Mutating a minibinder against a Spirochaetales protein

The target is the large polyvalent protein-associated domain-containing protein from a Spirochaetales bacterium, possibly a single domain of it.

Target sequence: MNIKHKAYIINNSAYLYLLDFEDNYDYTFYTDNYLVMDTGRIAKEQYSFDEALSEVLKKHYLKPENIVALSAEGTQELINHVDDYELVNIL

Starting binder: NEEPPDLTDEEQEKLFEWQQKAANQVAKDIKEKGGLDEEELEELKKEIVEEFKKENPDIDDEVVEKMAERIVENITRNFERIREKRKKKQ

Computed backbone of the complex, before any changes:
């Protein structure tokens, strides 16, 4: 079964990326330049998806109005850009 | 203890903008030097915190310091992960 993922753009610049695993959600915050600002893991035993999203936003002093969901295509483009950034900017 | 105090919309925006600028500065410094040792990382953390507090003295010190530590730790870890990945591949 394919792993589900979902991304959001934050304030038209940065990104939040969530991976939906069997027992947990993994999240990554990226800058507008695809740098990793934070990562974490949230147990599904304690949190629904919406609750997990809310907790991540609170941790970063953000509100639901600060994010807009990306399409499936937009989510894949983010991941492609992150991969390209790492290839180009690794020394 | 209790949750950090709420930020105004302006404070939130400034914190968000600062996070990205700080991340870029940390990444740039690490890349230019091929890594930073513990003392250099502590000095960099202090620099980004001091710059933000200078412009935003009313924001809780714990908020700013915790965020700076998070930024430095995550960027350092990711830089090392990418470098190790490149070494094994090459």
């Amino acid at each position: 079964m394919n792993i589900k993922h979902k991304a959001y753009i934050i304030n038209n610049s940065a990104y939040l990326y969530l991976l939906d695993f069997e027992d947990n959600y993994d999240y990554t915050f990226y800058t507008d330049n695809y740098l990793v600002m934070d990562t974490g893991r949230i147990a599904k035993e304690q949190y629904s998806f919406d609750e997990a999203l809310s907790e991540v936003l609170k941790k970063h002093y953000l509100k639901p109005e600060n994010i807009v969901a990306l399409s499936a295509e937009g989510t894949q483009e983010l991941i492609n850009h992150v991969d390209d950034y790492e290839l180009v900017n690794i020394l | 203890n209790e949750e950090p105090p709420d930020l105004t919309d302006e404070e939130q925006e400034k914190l968000f903008e600062w996070q990205q600028k700080a991340a870029n500065q940390v990444a740039k410094d690490i890349k230019e030097k091929g890594g930073l040792d513990e003392e250099e990382l502590e000095e960099l953390k202090k620099e980004i915190v001091e710059e933000f507090k200078k412009e935003n003295p009313d924001i809780d010190d714990e908020v700013v310091e915790k965020m700076a530590e998070r930024i430095v730790e995550n960027i350092t870890r990711n830089f090392e992960r990418i470098r190790e990945k490149r070494k094994k591949k090459q």

All structures and effects on binding here are computed predictions, not measurements.

1. Would E3Q/L15G be preferred over the starting binder for engaging the target? Result: No, it is predicted to bind far worse, and the start remains the incumbent. Binder position 3, in the opening loop, only grazes the target either way. In helix 1, L15 rests against target Y61, while glycine has no steady contact. Losing that nonpolar cover and loosening the helix could both hurt.

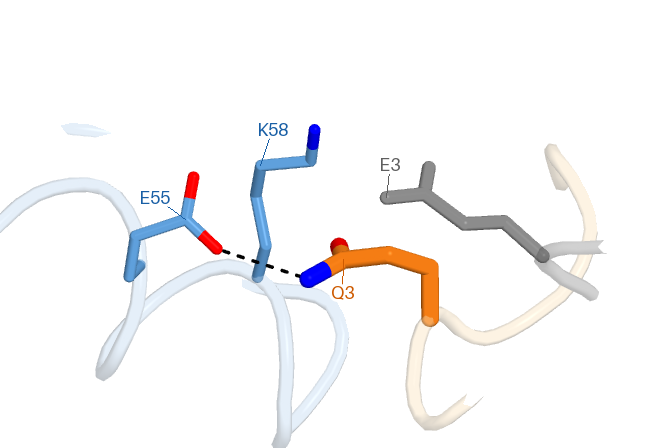
E3Q near target E55 and K58, with the old binder laid onto the new pose; in close-ups, old side chains are gray, new ones orange and target residues blue. In every panel, a dashed line is a polar contact in that particular model; the text follows the consensus of the predictions, so the two can differ.

2. Is D9N/N74A affinity-enhancing, affinity-reducing or affinity-neutral? Result: Affinity-enhancing, by prediction, and it becomes the incumbent. In helix 1, D9N reduces a salt bridge with target K63 to a glancing contact. In helix 3, N74A gives up a hydrogen bond to the target's M37 backbone but still meets D38. These losses do not explain the gain, though alanine may let the helix settle closer.

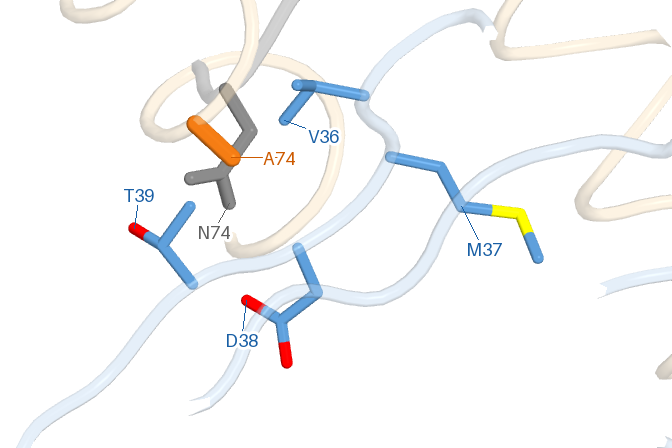
N74A beside target V36, M37, D38 and T39.

3. Will P5M/R70N let the binder engage the target more strongly? Result: Yes, more strongly in the model, so both mutations carry forward. Loop position 5 touches target Y61 as proline or methionine. In helix 3, R70 lies against target D38 and K59, bonding to the latter's backbone, whereas asparagine only brushes them. Removing a positive charge beside that lysine may help.

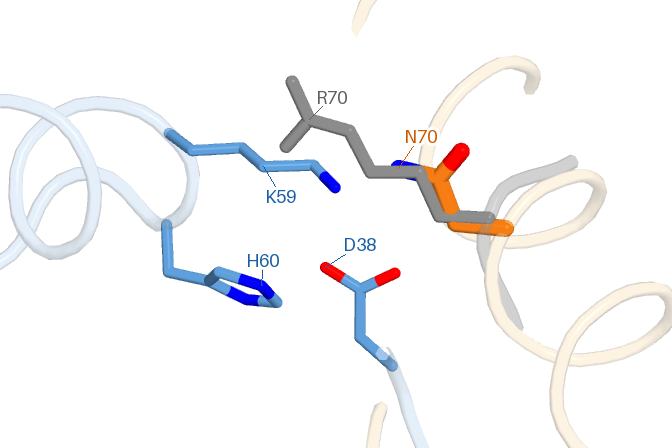
R70N beside target D38, K59 and H60.

4. If we introduce L15V/I82H, should we expect the binder to improve? Result: No, expect a large decline, and the incumbent stays. The shorter V15 loses target Y61. In helix 3, I82 meets target E86 and I90; histidine hydrogen-bonds to E86 and reaches L91 but leaves I90. The new bond apparently cannot offset the lost nonpolar contacts.

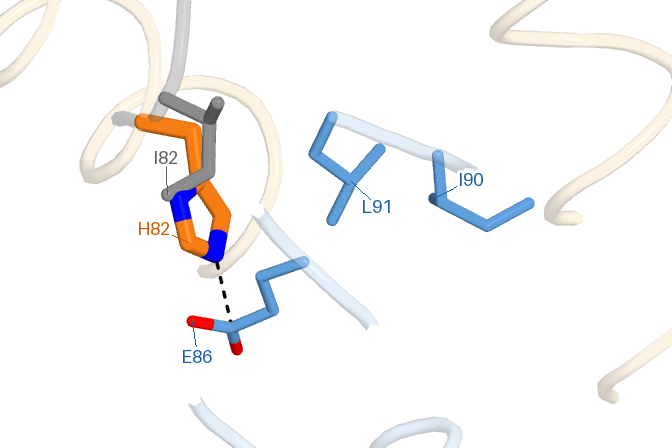
I82H among target E86, I90 and L91.

5. Does binding get worse or better with E13L/I82V? Result: Better, the prediction says, making this mutant the incumbent. Binder position 13, in helix 1, has no steady target contact before or after. V82 keeps target E86 and I90 and adds L91. A compact nonpolar side chain may fit here best, although E13L could contribute indirectly.

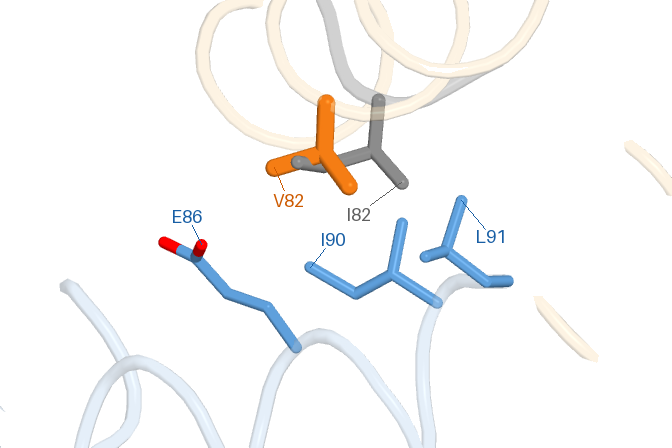
I82V among target E86, I90 and L91.

6. Is binding preserved, improved or reduced following A74M/R86K? Result: Predicted binding is greatly reduced, so neither mutation is kept. M74 adds target M37 to alanine's contact with D38, and binder position 86, late in helix 3, retains target L91. Elsewhere, binder N24 loses its hydrogen bond to target N33, and binder M67 leaves target H60. The bulkier methionine may be shifting the helices.

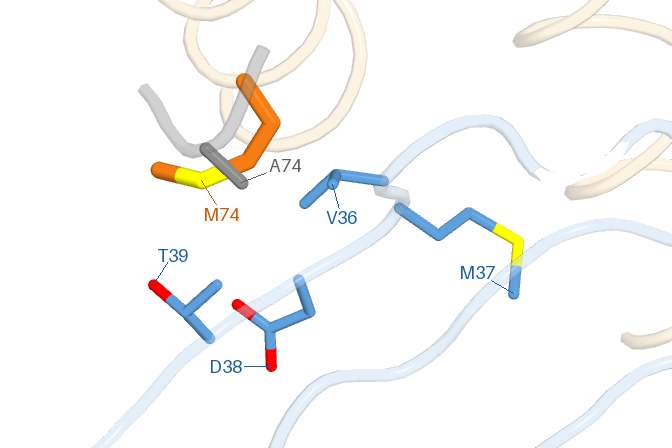
A74M beside target V36, M37, D38 and T39.

7. Would Q19Y/Q20H be preferred over the incumbent? Result: No, the incumbent is predicted to bind far better. Both sites are in helix 1. Y19 keeps target M37 but loses the hydrogen bond to H60. H20 still bonds to the target's D32 backbone but loses the S13 bond and the M37 contact. Rigid rings probably cannot place polar atoms as glutamine does.

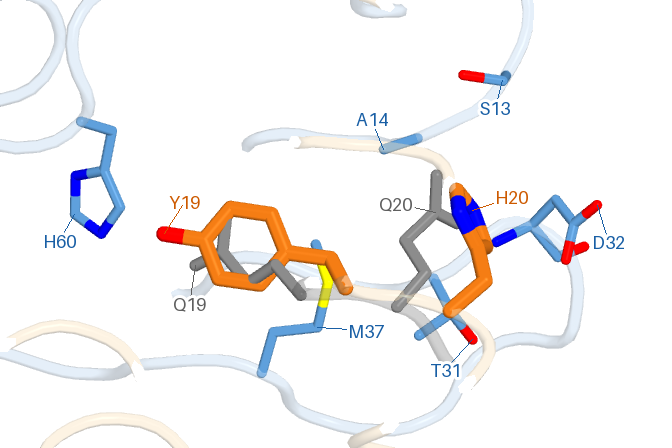
Q19Y/Q20H with target S13, A14, T31, D32, M37 and H60.

8. How should E3P/R77G be categorised for its effect on affinity? Result: Affinity-neutral in the model, and the incumbent stays. P3 gains a contact with target Y61 that glutamate lacks, while R77G, in helix 3, removes a hydrogen bond to target T39. Either the effects cancel or neither matters much.

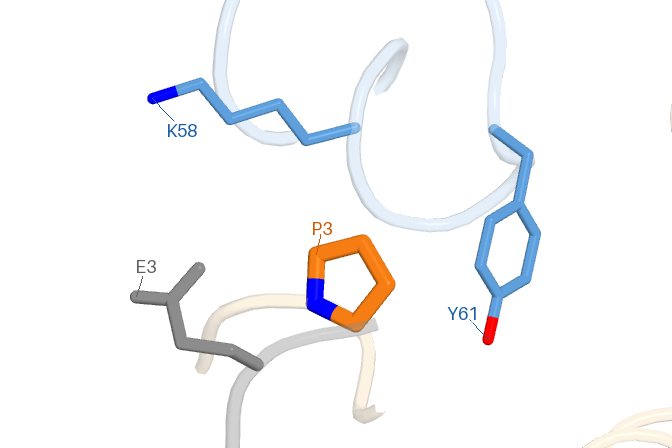
E3P near target K58 and Y61.

9. Will Q19L/R81Q strengthen engagement with the target? Result: No, computed binding is much weaker, and the mutant is dropped. L19 cannot hydrogen-bond to target H60 and only skims M37. R81Q, in helix 3, removes a salt bridge with target E86 and leaves no steady contact. Either polar loss could be responsible.

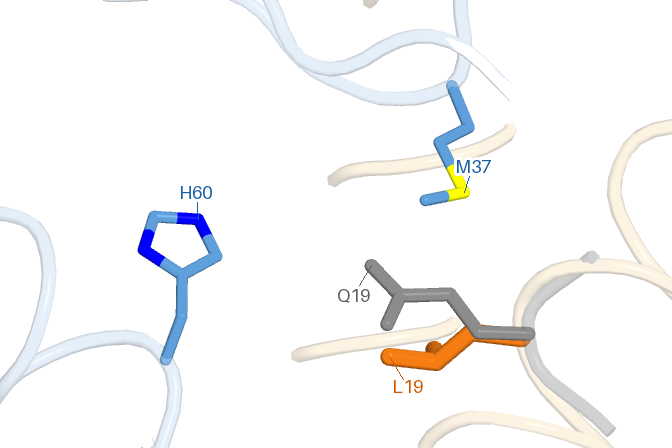
Q19L near target M37 and H60.

10. Should we expect an improvement from N70F/A74W? Result: No, expect a steep decline, so the incumbent stands. The mutant cannot be placed on the target with confidence, leaving its contacts unknown. In the incumbent, N70 and A74 face target D38 from successive helical turns, where two aromatic rings plausibly have too little room.

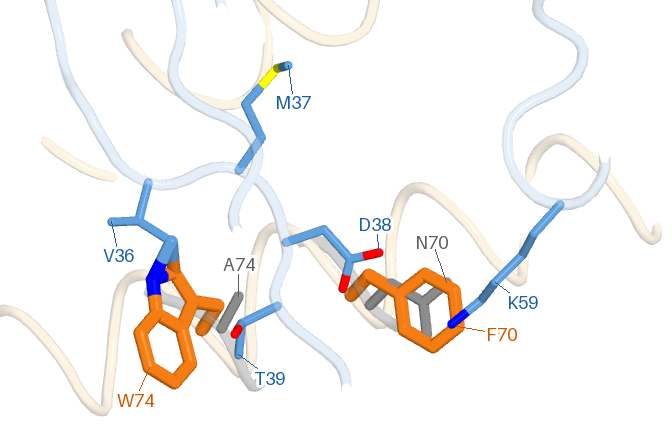
N70F/A74W with target V36, M37, D38, T39 and K59.

11. Is binding likely to be worse or better with Q20N/N70D? Result: Much worse, by prediction, and neither mutation is kept. N20, one carbon shorter, holds the target's T31 and D32 backbone but loses S13 and M37. D70 loses asparagine's light contacts with target D38 and K59. Shorter reach and repulsion from D38 are both plausible causes.

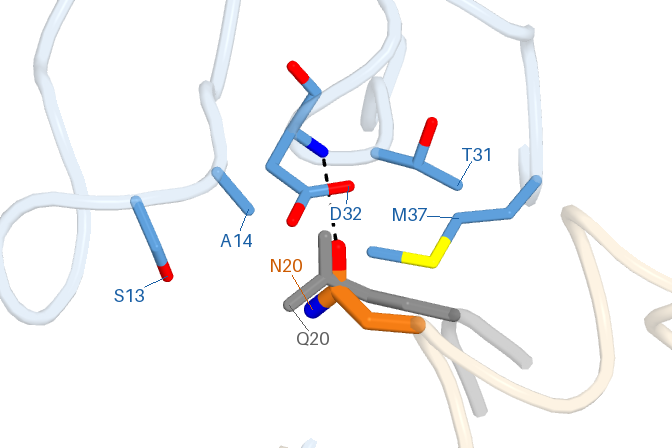
Q20N with target S13, A14, T31, D32 and M37.

12. Does I75S/N78Q preserve, improve or reduce binding? Result: Predicted binding improves, and this mutant becomes the incumbent. In helix 3, I75S trades contact with target L35 for a faint one with V36. N78 meets only target V36, whereas Q78 hydrogen-bonds to the Y34 and V36 backbones and to E86, while lying against L35, V36 and I90. Glutamine's extra reach is the likely benefit, perhaps with serine making room.

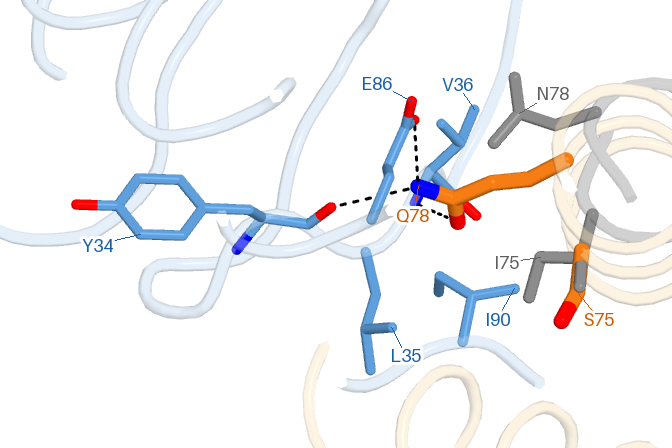
I75S/N78Q with target Y34, L35, V36, E86 and I90.

13. Would F16L/V82I be favored over the incumbent? Result: No, it is modelled to bind worse and is set aside. In helix 1, F16 sits against target I10, N11 and A14, which the smaller leucine merely grazes. Restoring I82 loses target L91, and binder Q78 slips off target I90. Looser packing at either site could explain the decline.

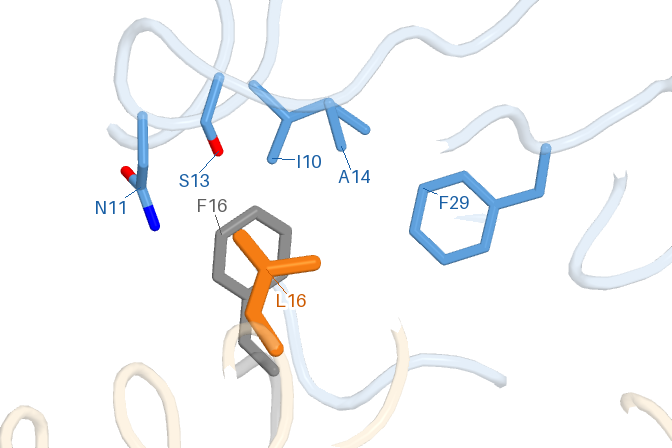
F16L with target I10, N11, S13, A14 and F29.

14. Does E3T/V82Y enhance affinity, reduce it or leave it unchanged? Result: Strongly affinity-reducing, by prediction, so the incumbent stays. Neither E3 nor T3 has a steady contact. Y82 abandons target E86, I90 and L91 for Y85, and binder F79 also loses target I90 and L91. Tyrosine seems too large for valine's niche.

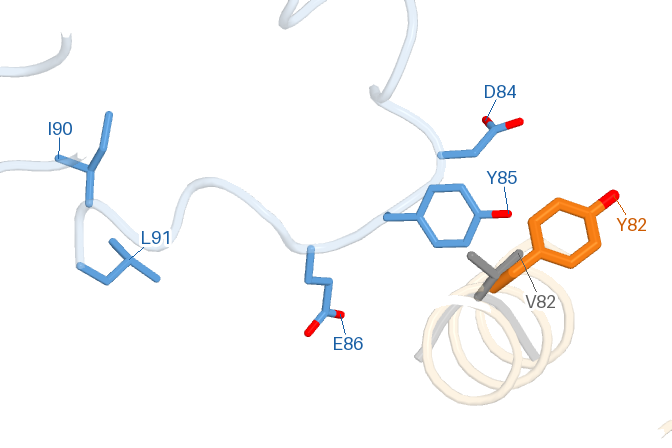
V82Y with target D84, Y85, E86, I90 and L91.

15. Will F16M/K85Y make the binder hold the target more strongly? Result: No, about as strongly in the model, and it is not adopted. M16 moves from target I10, N11 and A14 to M37 and L62. K85Y, in helix 3, swaps a salt bridge with target E86 for contact with L87. New nonpolar contacts may compensate, even though binder L15 leaves target Y61 and binder Q19 loses its bond to target H60.

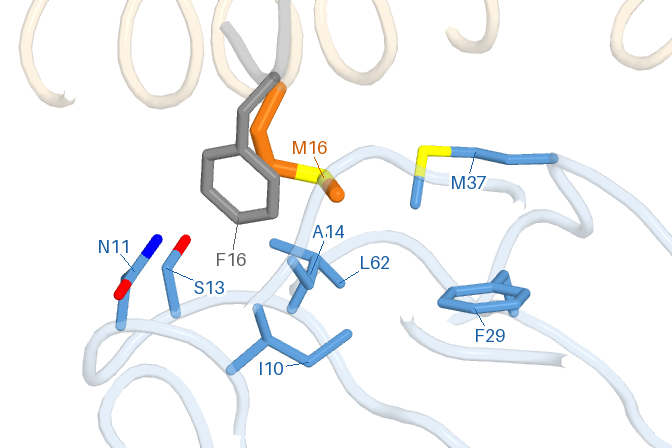
F16M with target I10, N11, S13, A14, F29, M37 and L62.

16. If we make N70A/A74F, should the binder improve? Result: No, expect a large decline, leaving the incumbent in place. A70 loses target D38, while F74 adds T39 to alanine's contacts with V36, M37 and D38. As with A74M, the binder's N24 and M67 lose target N33 and H60 respectively, again suggesting that bulk displaces the helices.

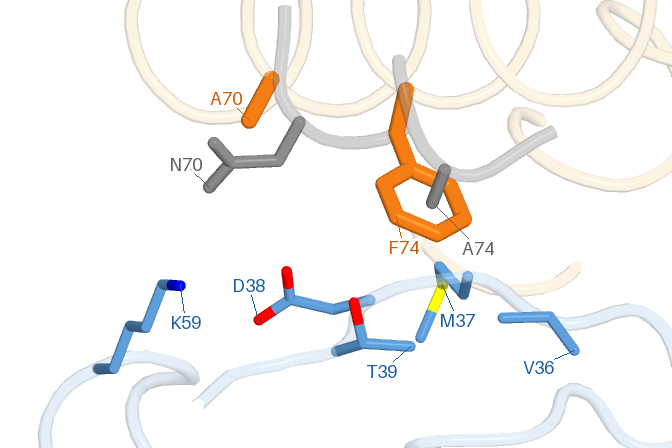
N70A/A74F with target V36, M37, D38, T39 and K59.

17. Does binding get worse or better with Q19L/R81Y? Result: Far worse, the model predicts, and the incumbent stays. L19 again forfeits the hydrogen bond to target H60, and uncharged Y81 only brushes target E86 where arginine forms a salt bridge. Since both Q19L mutants also replace R81, the two losses cannot be separated.

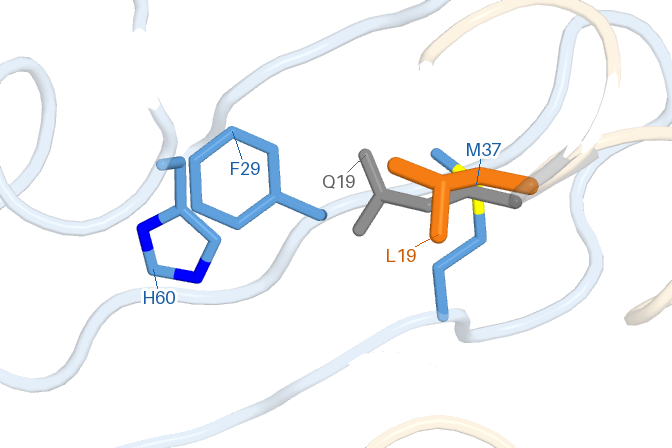
Q19L near target F29, M37 and H60.

The best design overall is mutant 12, carrying P5M/D9N/E13L/R70N/N74A/I75S/N78Q/I82V. Its modelled interface is confident, and it is predicted to bind far better than the start.

Final binder: NEEPMDLTNEEQLKLFEWQQKAANQVAKDIKEKGGLDEEELEELKKEIVEEFKKENPDIDDEVVEKMAENIVEASTRQFERVREKRKKKQ

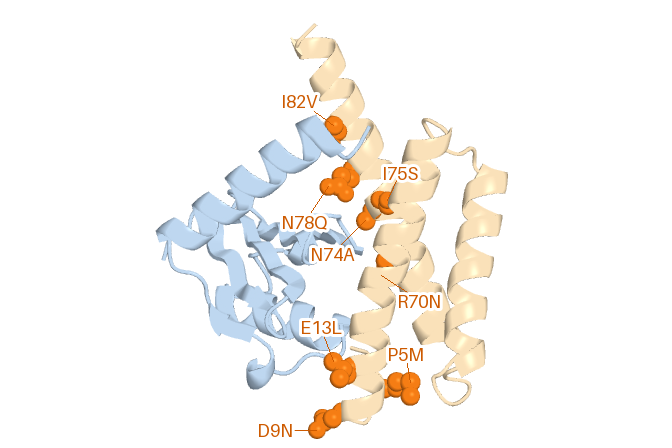
The final complex, with the target pale blue, the binder pale orange and side chains that differ from the start as orange spheres.

What does this target want from a binder? Mutations come in pairs, so each preference is an inference. The predictions favor nonpolar cover for target Y61, supplied by binder P4, M5, L7, L15, V63 and M67. In helix 1, they favor leucine at 15, a large nonpolar residue such as phenylalanine or methionine at 16, and glutamines at 19 and 20 that reach target H60, S13 and D32.

In helix 3, they favor neutral asparagine at 70 and small alanine at 74, facing target D38. Glutamine at 78 can bond to the target's Y34 and V36 backbones, arginine at 81 pairs with target E86, and compact valine at 82 joins binder F79 against target I90 and L91. Binder positions 3, 77 and 85 appear more tolerant.

The predictions argue against bulk at binder position 74, rings at 82, shorter side chains at 15 or 20, and replacing Q19 and R81 together. Extra contacts at one site are a poor guide when neighboring residues lose theirs.